# Reading a minibinder interface on dethiobiotin synthase

The surface covered by this binder combines the largely nonpolar face of a helix, an arginine at that helix's end, and a neighboring strand with its loops. It belongs to dethiobiotin synthase from Xanthomonadaceae, and the sequence shown may be just one domain of the enzyme. The 74-residue minibinder meets it with its first two helices. Nothing here was made or tested in a laboratory: all structures and binding effects are predictions.

Target sequence: MQHPAFYVTGTDTGIGKTMGSTALLHALRARGHRAVGMKPVASGCEHTPQGWRNEDALALQAASDPQPDYATLNPYALPAPLAPELAAADVGVTLALEPIAHAFAQLRTQAEGVVVEGVGGGA

Starting binder sequence: SETAKEALLRLMAYAMEKGDTELLSRALDKYMRVNESGVTPEVIAGMRELAGMVEDPEVRRQVEANIAQVAAEQ

Predicted complex (target, then binder):
Amino acid sequence: MQHPAFYVTGTDTGIGKTMGSTALLHALRARGHRAVGMKPVASGCEHTPQGWRNEDALALQAASDPQPDYATLNPYALPAPLAPELAAADVGVTLALEPIAHAFAQLRTQAEGVVVEGVGGGA
Amino acid sequence: SETAKEALLRLMAYAMEKGDTELLSRALDKYMRVNESGVTPEVIAGMRELAGMVEDPEVRRQVEANIAQVAAEQ
């Protein structure tokens, strides 16, 4: 059975939103559902041997079952700790909906539930 | 209501931290109910019961404030 996507936007742009998203993932998994997280756009990424990684996206990945490929979970991993539009401009990237929609469709094939974490609650 | 969903997510996060599987399951039930059908008086009453299961005063205050806001919107 496939659930509607769960969008967690909140009013907090950080730890609170990710904690809620991971809690929802764990609750779905405790019910026996396969559930995966998604963070379409993340800024403030750290450089790692596997590429740029966002702490919140990594937490979502770890809470997922099955654990999705990072690039699918987080299509836009932006280094600068700035608002997404500014972080994208900093590296010459235009935020487009098509890569996000494609990644979302892939996640929907892997799990009965998808929890999508937005970048913030305001403007 | 996004306020109701936020309160229920806070309850789920608290339940995970405490290993309270009953609270986790019941909060998920309410979250799914709100997501499918919105807020009802029965959901609000259920959320108040769940808030009563919270021992941490900071978490309880946050959840109760959200519940009061949800009730005022109805």

Every mutation is in the binder. Each design is compared with the current lead, the best design so far, which at first is the starting binder.

## 1. M16->V

What happens when M16, in the binder's first helix, becomes valine?

The design ranks higher and becomes the current lead. Methionine lies against target A23 and H26, whereas the shorter valine touches only H26. A compact, less flexible side chain may fit this spot more easily, though the contacts alone do not explain the gain.

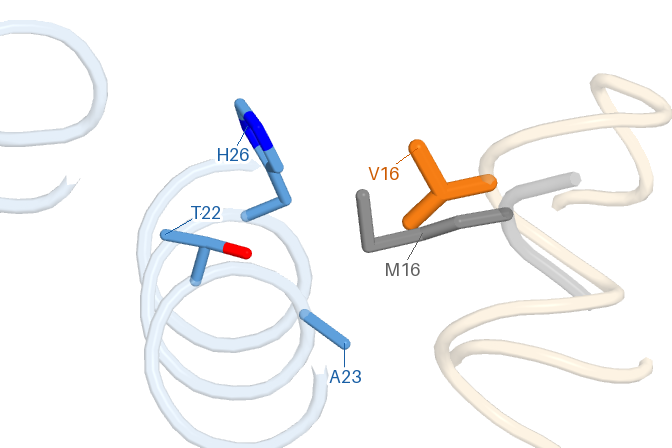
M16->V beside target T22, A23 and H26, with the old side chain in gray, the new one in orange and target residues in blue. Only one of the repeated predictions is pictured each time, with dashes for its possible hydrogen bonds; the text follows the consensus of the predictions, so the two can differ.

## 2. L28->K

How does lysine fare in place of L28, in the binder's second helix?

Predicted affinity decreases sharply, and the lead keeps its leucine. That leucine nestles against target A27, L28 and R31, while the lysine design has no reliable binding pose. A positive charge probably sits poorly among nonpolar side chains and next to an arginine.

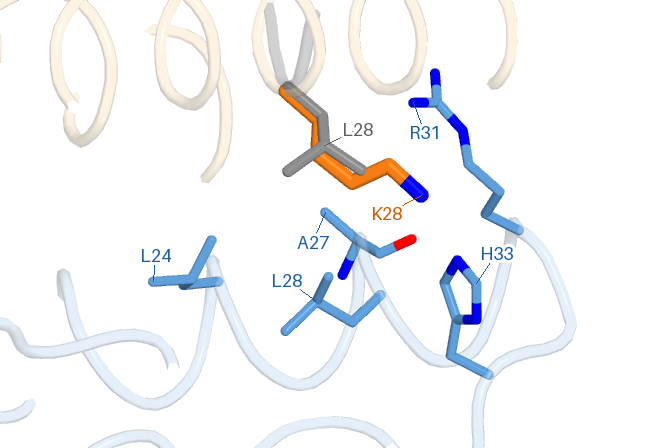
L28->K overlaid on the lead's pose, with target L24, A27, L28, R31 and H33.

## 3. D29->N

What follows from replacing D29, also in the second helix, with asparagine?

This design ranks far lower. Aspartate forms a salt bridge with target R31; asparagine has nearly the same shape but no charge. The binder can no longer be placed with confidence, which suggests that the charge pairing helps anchor it.

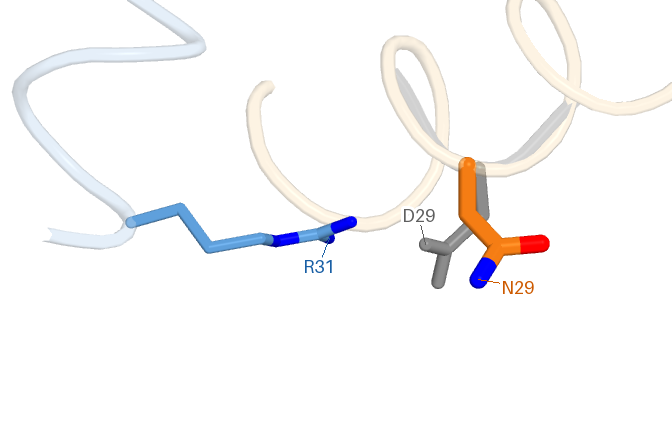
D29->N overlaid on the lead's pose, with target R31.

## 4. L28->Y

What does tyrosine do at binder position 28?

It brings a large decrease in predicted affinity and leaves the pose uncertain. Tyrosine is uncharged, but its broad, rigid ring may not fit where leucine meets target A27, L28 and R31.

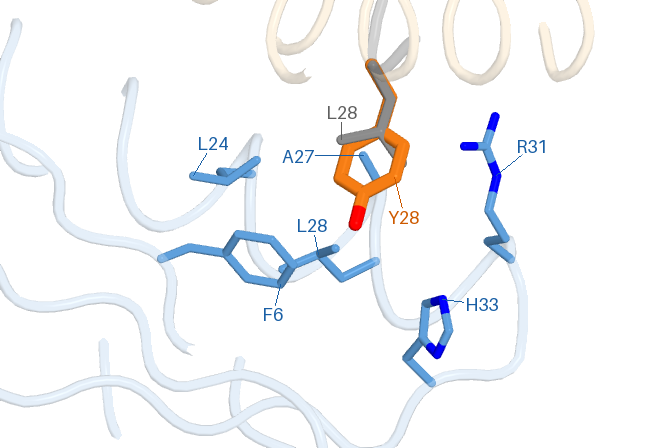
L28->Y overlaid on the lead's pose, with target F6, L24, A27, L28, R31 and H33.

## 5. D29->Q

How does the design rank with glutamine at binder position 29?

It ranks far below the current lead, with no dependable pose. Glutamine is longer than aspartate and can form hydrogen bonds, but as a neutral amide it cannot reproduce the salt bridge to target R31.

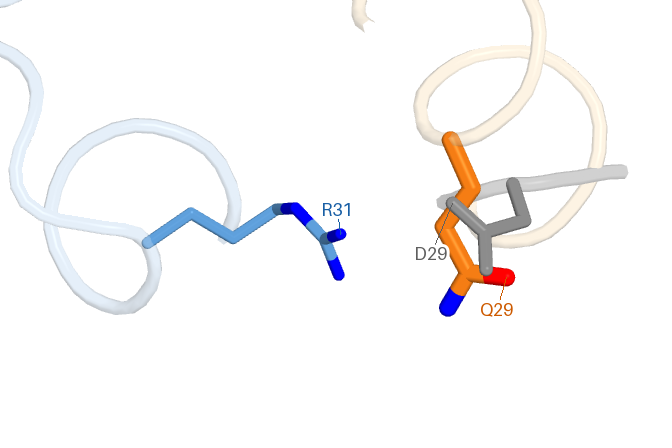
D29->Q near target R31.

## 6. L9->D

What is the effect of aspartate in place of L9, in the binder's first helix?

Predicted affinity decreases steeply. Leucine rests on target V8, G20 and L24, and the aspartate design finds no convincing pose. The mutation removes nonpolar bulk and adds a charge that would probably be costly to bury there.

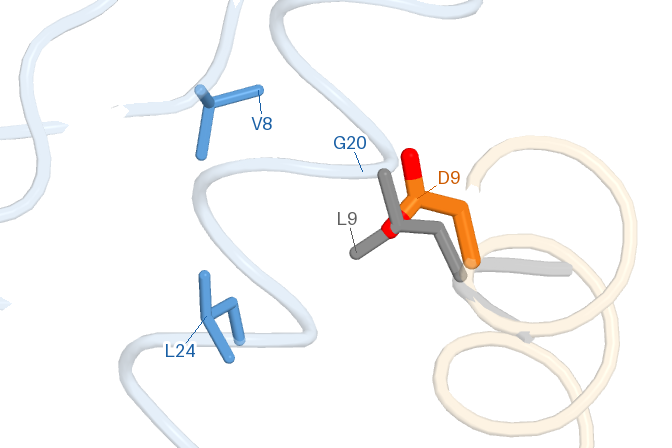
L9->D overlaid on the lead's pose, with target V8, G20 and L24.

## 7. D29->S

Where does serine at binder position 29 leave the design?

It ranks much lower, and its placement on the target is unresolved. Serine's small hydroxyl side chain offers neither the charge nor the reach that aspartate presents to target R31.

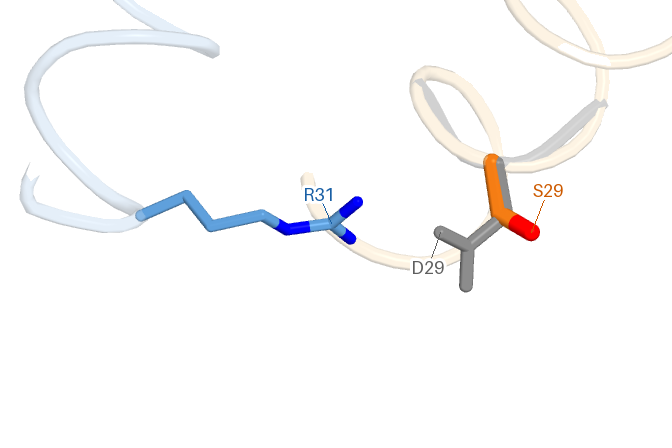
D29->S overlaid on the lead's pose, with target R31.

## 8. L28->E

What happens when binder L28 becomes glutamate?

Predicted affinity decreases greatly, and no trustworthy pose emerges. Glutamate could in principle pair with target R31, but leucine also covers target A27 and L28. With both charges faring badly, nonpolar packing appears to be what this position supplies.

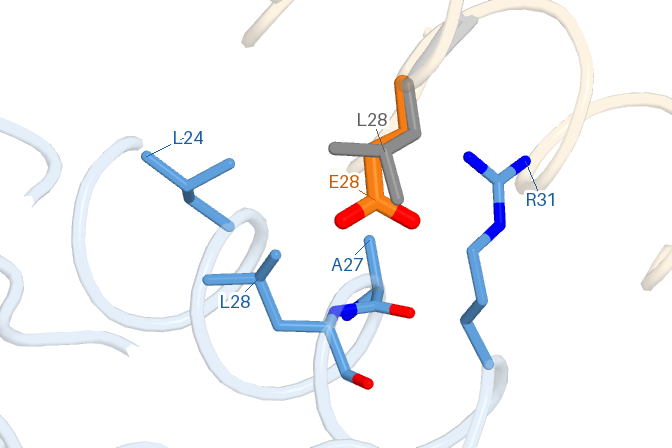
L28->E overlaid on the lead's pose, with target L24, A27, L28 and R31.

## 9. M32->I

How does isoleucine compare with M32, in the binder's second helix?

The design ranks far higher and becomes the current lead, carrying M16->V/M32->I. Methionine touches target F6, while isoleucine lies against the next strand residue, Y7. Binder Y31 and N35 also gain contact with Y7. The stiffer, branched side chain may help this stretch of helix settle against the strand.

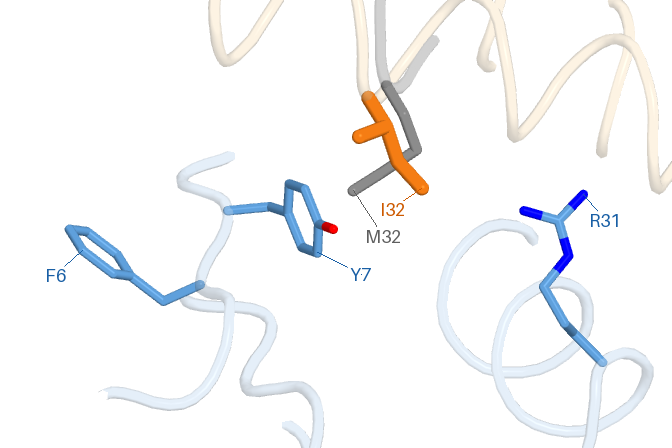
M32->I beside target F6, Y7 and R31.

## 10. L28->R

What does arginine do at binder position 28?

The design ranks far lower and lacks a reliable pose. Leucine's snug contact with target A27, L28 and R31 is traded for a long, positive side chain, which probably suits the nonpolar patch poorly and may repel R31.

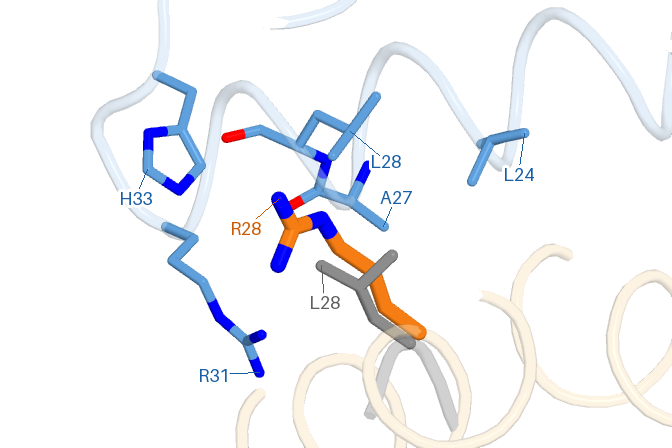
L28->R overlaid on the lead's pose, with target L24, A27, L28, R31 and H33.

## 11. M12->F

What comes of changing M12, in the binder's first helix, to phenylalanine?

Predicted affinity decreases sharply. In the current lead, methionine lies across target L24 and A27; with phenylalanine, the pose is uncertain. Both are hydrophobic, so shape is the likely difference: a flexible chain can bend into a space that a flat ring cannot.

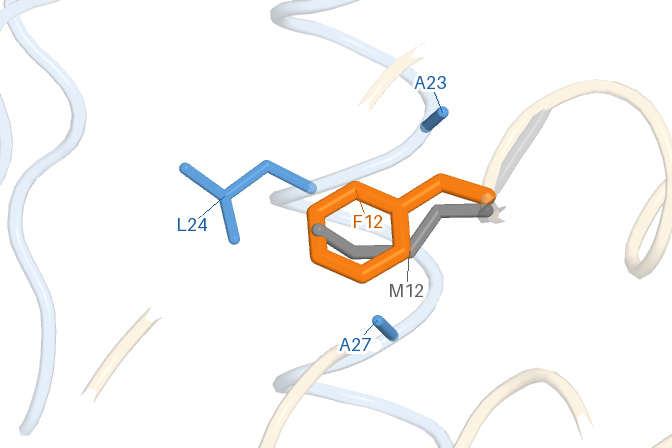
M12->F overlaid on the lead's pose, with target A23, L24 and A27.

## 12. D29->E

How does glutamate fare at binder position 29?

It ranks far below the lead, again without a credible pose. Glutamate keeps the negative charge but carries it one carbon farther out. Charge alone is therefore not enough, and the salt bridge to target R31 may depend on aspartate's exact length.

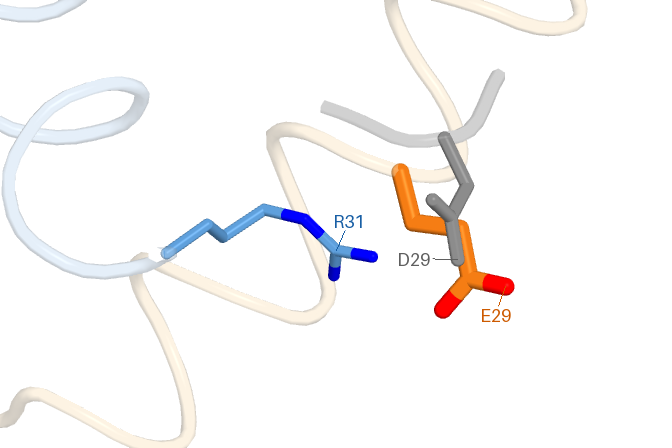
D29->E near target R31.

## 13. L24->E

What happens when L24, in the binder's second helix, becomes glutamate?

Predicted affinity increases, and M16->V/L24->E/M32->I becomes the current lead. Leucine only touches target A27. Glutamate keeps that contact and adds hydrogen bonds to target H26 and the backbone of A27, which plausibly accounts for the gain.

The interface also shifts elsewhere. Binder E2 gains a hydrogen bond to target T9, binder L9 regains contact with target V8, and binder Y31 meets target F6. Binder Y31, I32 and N35 all leave target Y7, so those contacts are evidently not required.

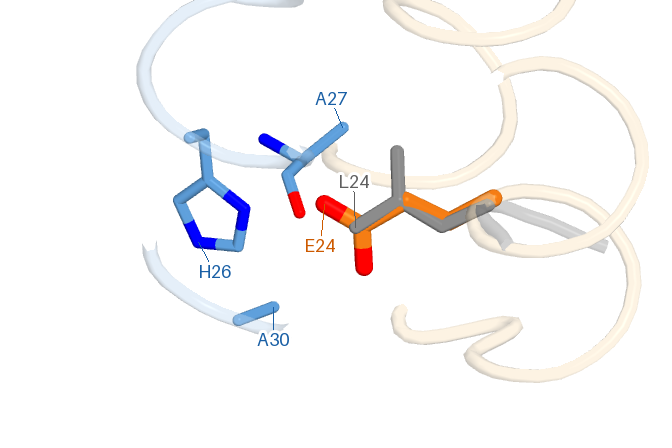
L24->E beside target H26, A27 and A30.

## 14. E24->I

How does isoleucine compare with the glutamate now at binder position 24?

The design ranks lower, so glutamate stays. Isoleucine still touches target A27, but its side chain cannot form hydrogen bonds, the likely reason for the drop. Farther along, binder I32 loses contact with target H3, and binder N35 loses its hydrogen bond to the backbone of target A5.

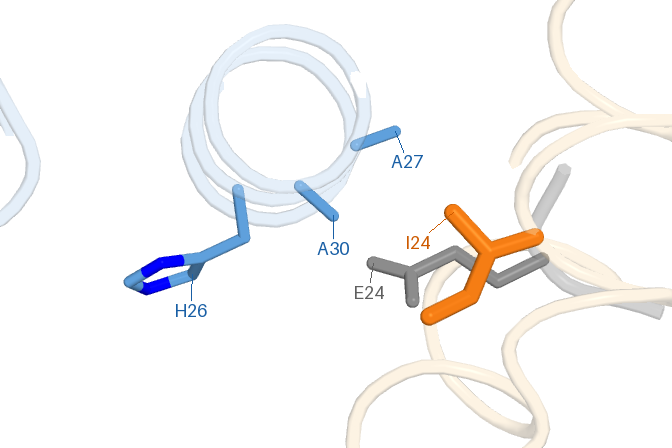
E24->I beside target H26, A27 and A30.

## 15. D29->P

What is the effect of proline at binder position 29?

Predicted affinity decreases heavily, and the pose becomes unreliable. Proline cannot form the salt bridge with target R31. It also lacks a backbone amide hydrogen, so it may distort the second helix.

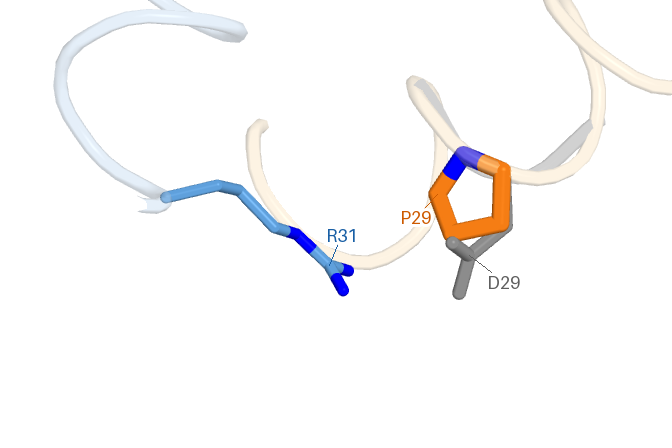
D29->P near target R31.

## 16. E24->N

Where does asparagine at binder position 24 leave the design?

It ranks far lower. Asparagine touches target A27 but makes none of glutamate's hydrogen bonds, perhaps because it is too short. Binder E2, I32 and N35 also lose their links to target T9, H3 and the A5 backbone, respectively. Asparagine's weaker packing and poorer helix formation may explain why it costs more than isoleucine.

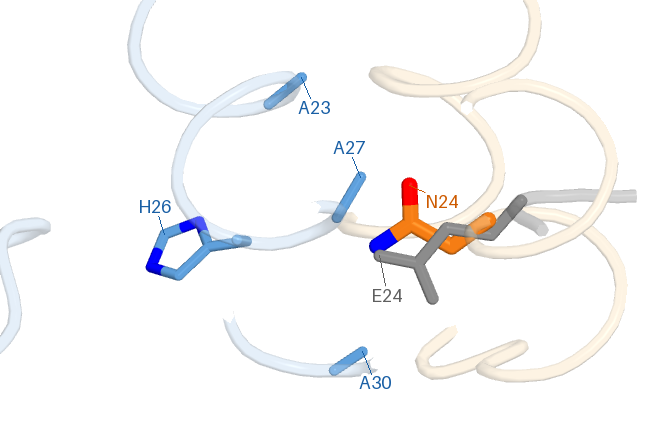
E24->N beside target A23, H26, A27 and A30.

## 17. E24->Y

What does tyrosine do at binder position 24?

A large decrease in predicted affinity follows, with no dependable pose. Tyrosine has a hydroxyl group, but its bulky ring probably cannot place it where glutamate bonds to target H26 and the A27 backbone.

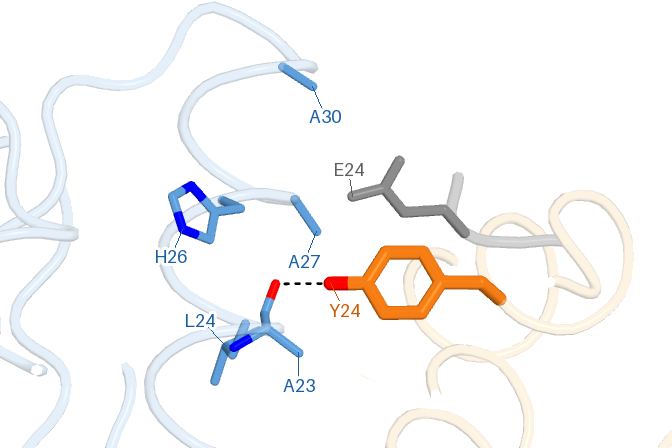
E24->Y beside target A23, L24, H26, A27 and A30.

## 18. L9->A

How does the design rank when binder L9 becomes alanine?

It ranks much lower. Leucine spans target V8, G20 and L24, whereas alanine reaches only G20. Since no charge is added this time, the result suggests that the position needs enough nonpolar bulk to fill the space between strand and helix.

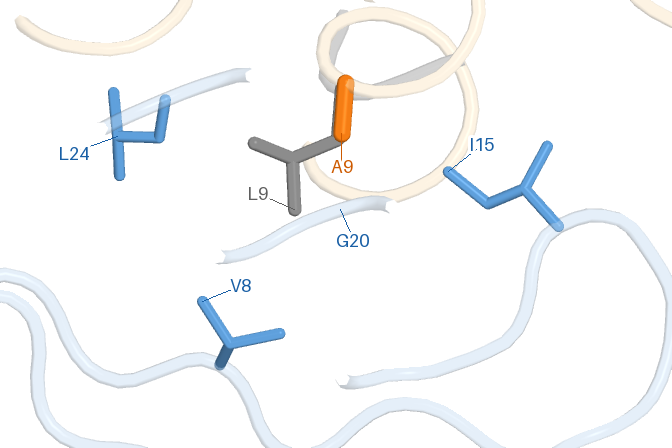
L9->A beside target V8, I15, G20 and L24.

## 19. N35->L

What follows from replacing N35, in the binder's second helix, with leucine?

Predicted affinity decreases sharply, and the lead keeps its asparagine. Both side chains touch target F6, but only asparagine forms a hydrogen bond to the backbone of target A5. Binder E2, L9 and I32 also lose contact with target T9, V8 and H3, respectively. The backbone bond may help hold the wider interface in register.

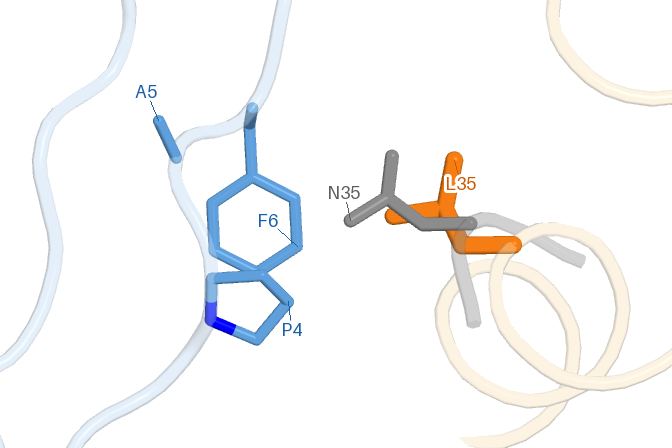
N35->L beside target P4, A5 and F6.

## The resulting binder

The best design is M16->V/L24->E/M32->I. It ranks far above the starting binder, and its interface is predicted with confidence.

Final binder sequence: SETAKEALLRLMAYAVEKGDTELESRALDKYIRVNESGVTPEVIAGMRELAGMVEDPEVRRQVEANIAQVAAEQ

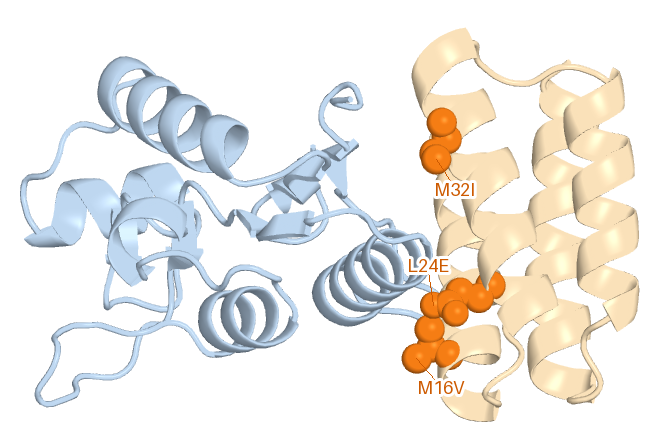
The whole final complex, with the target in pale blue, the binder in pale orange and side chains that differ from the start as orange spheres.

## What this target wants from a binder

The predictions favor a core of nonpolar, non-aromatic side chains against the target helix. Binder L9 bridges target V8, G20 and L24; binder M12 covers target L24 and A27; and binder L28 meets target A27, L28 and R31. Beside them, valine is favored over methionine at binder position 16, against target H26, and isoleucine over methionine at 32, against target H3 and F6.

Around that core, the predictions favor precisely placed polar groups: binder D29 for target R31, binder E24 for target H26 and the A27 backbone, and binder N35 for the target A5 backbone. Binder S25 also bonds to target R31, and binder Y31 rests on target F6 and L24, but neither is varied here, so their preferences remain open.

The changes to avoid, by these predictions, are charges at binder positions 9 and 28, a much smaller side chain at 9, aromatic rings at 12, 24 and 28, and swaps that give up the hydrogen bonds at 24 or 35. At position 29, even aspartate's closest relatives, asparagine and glutamate, rank far lower.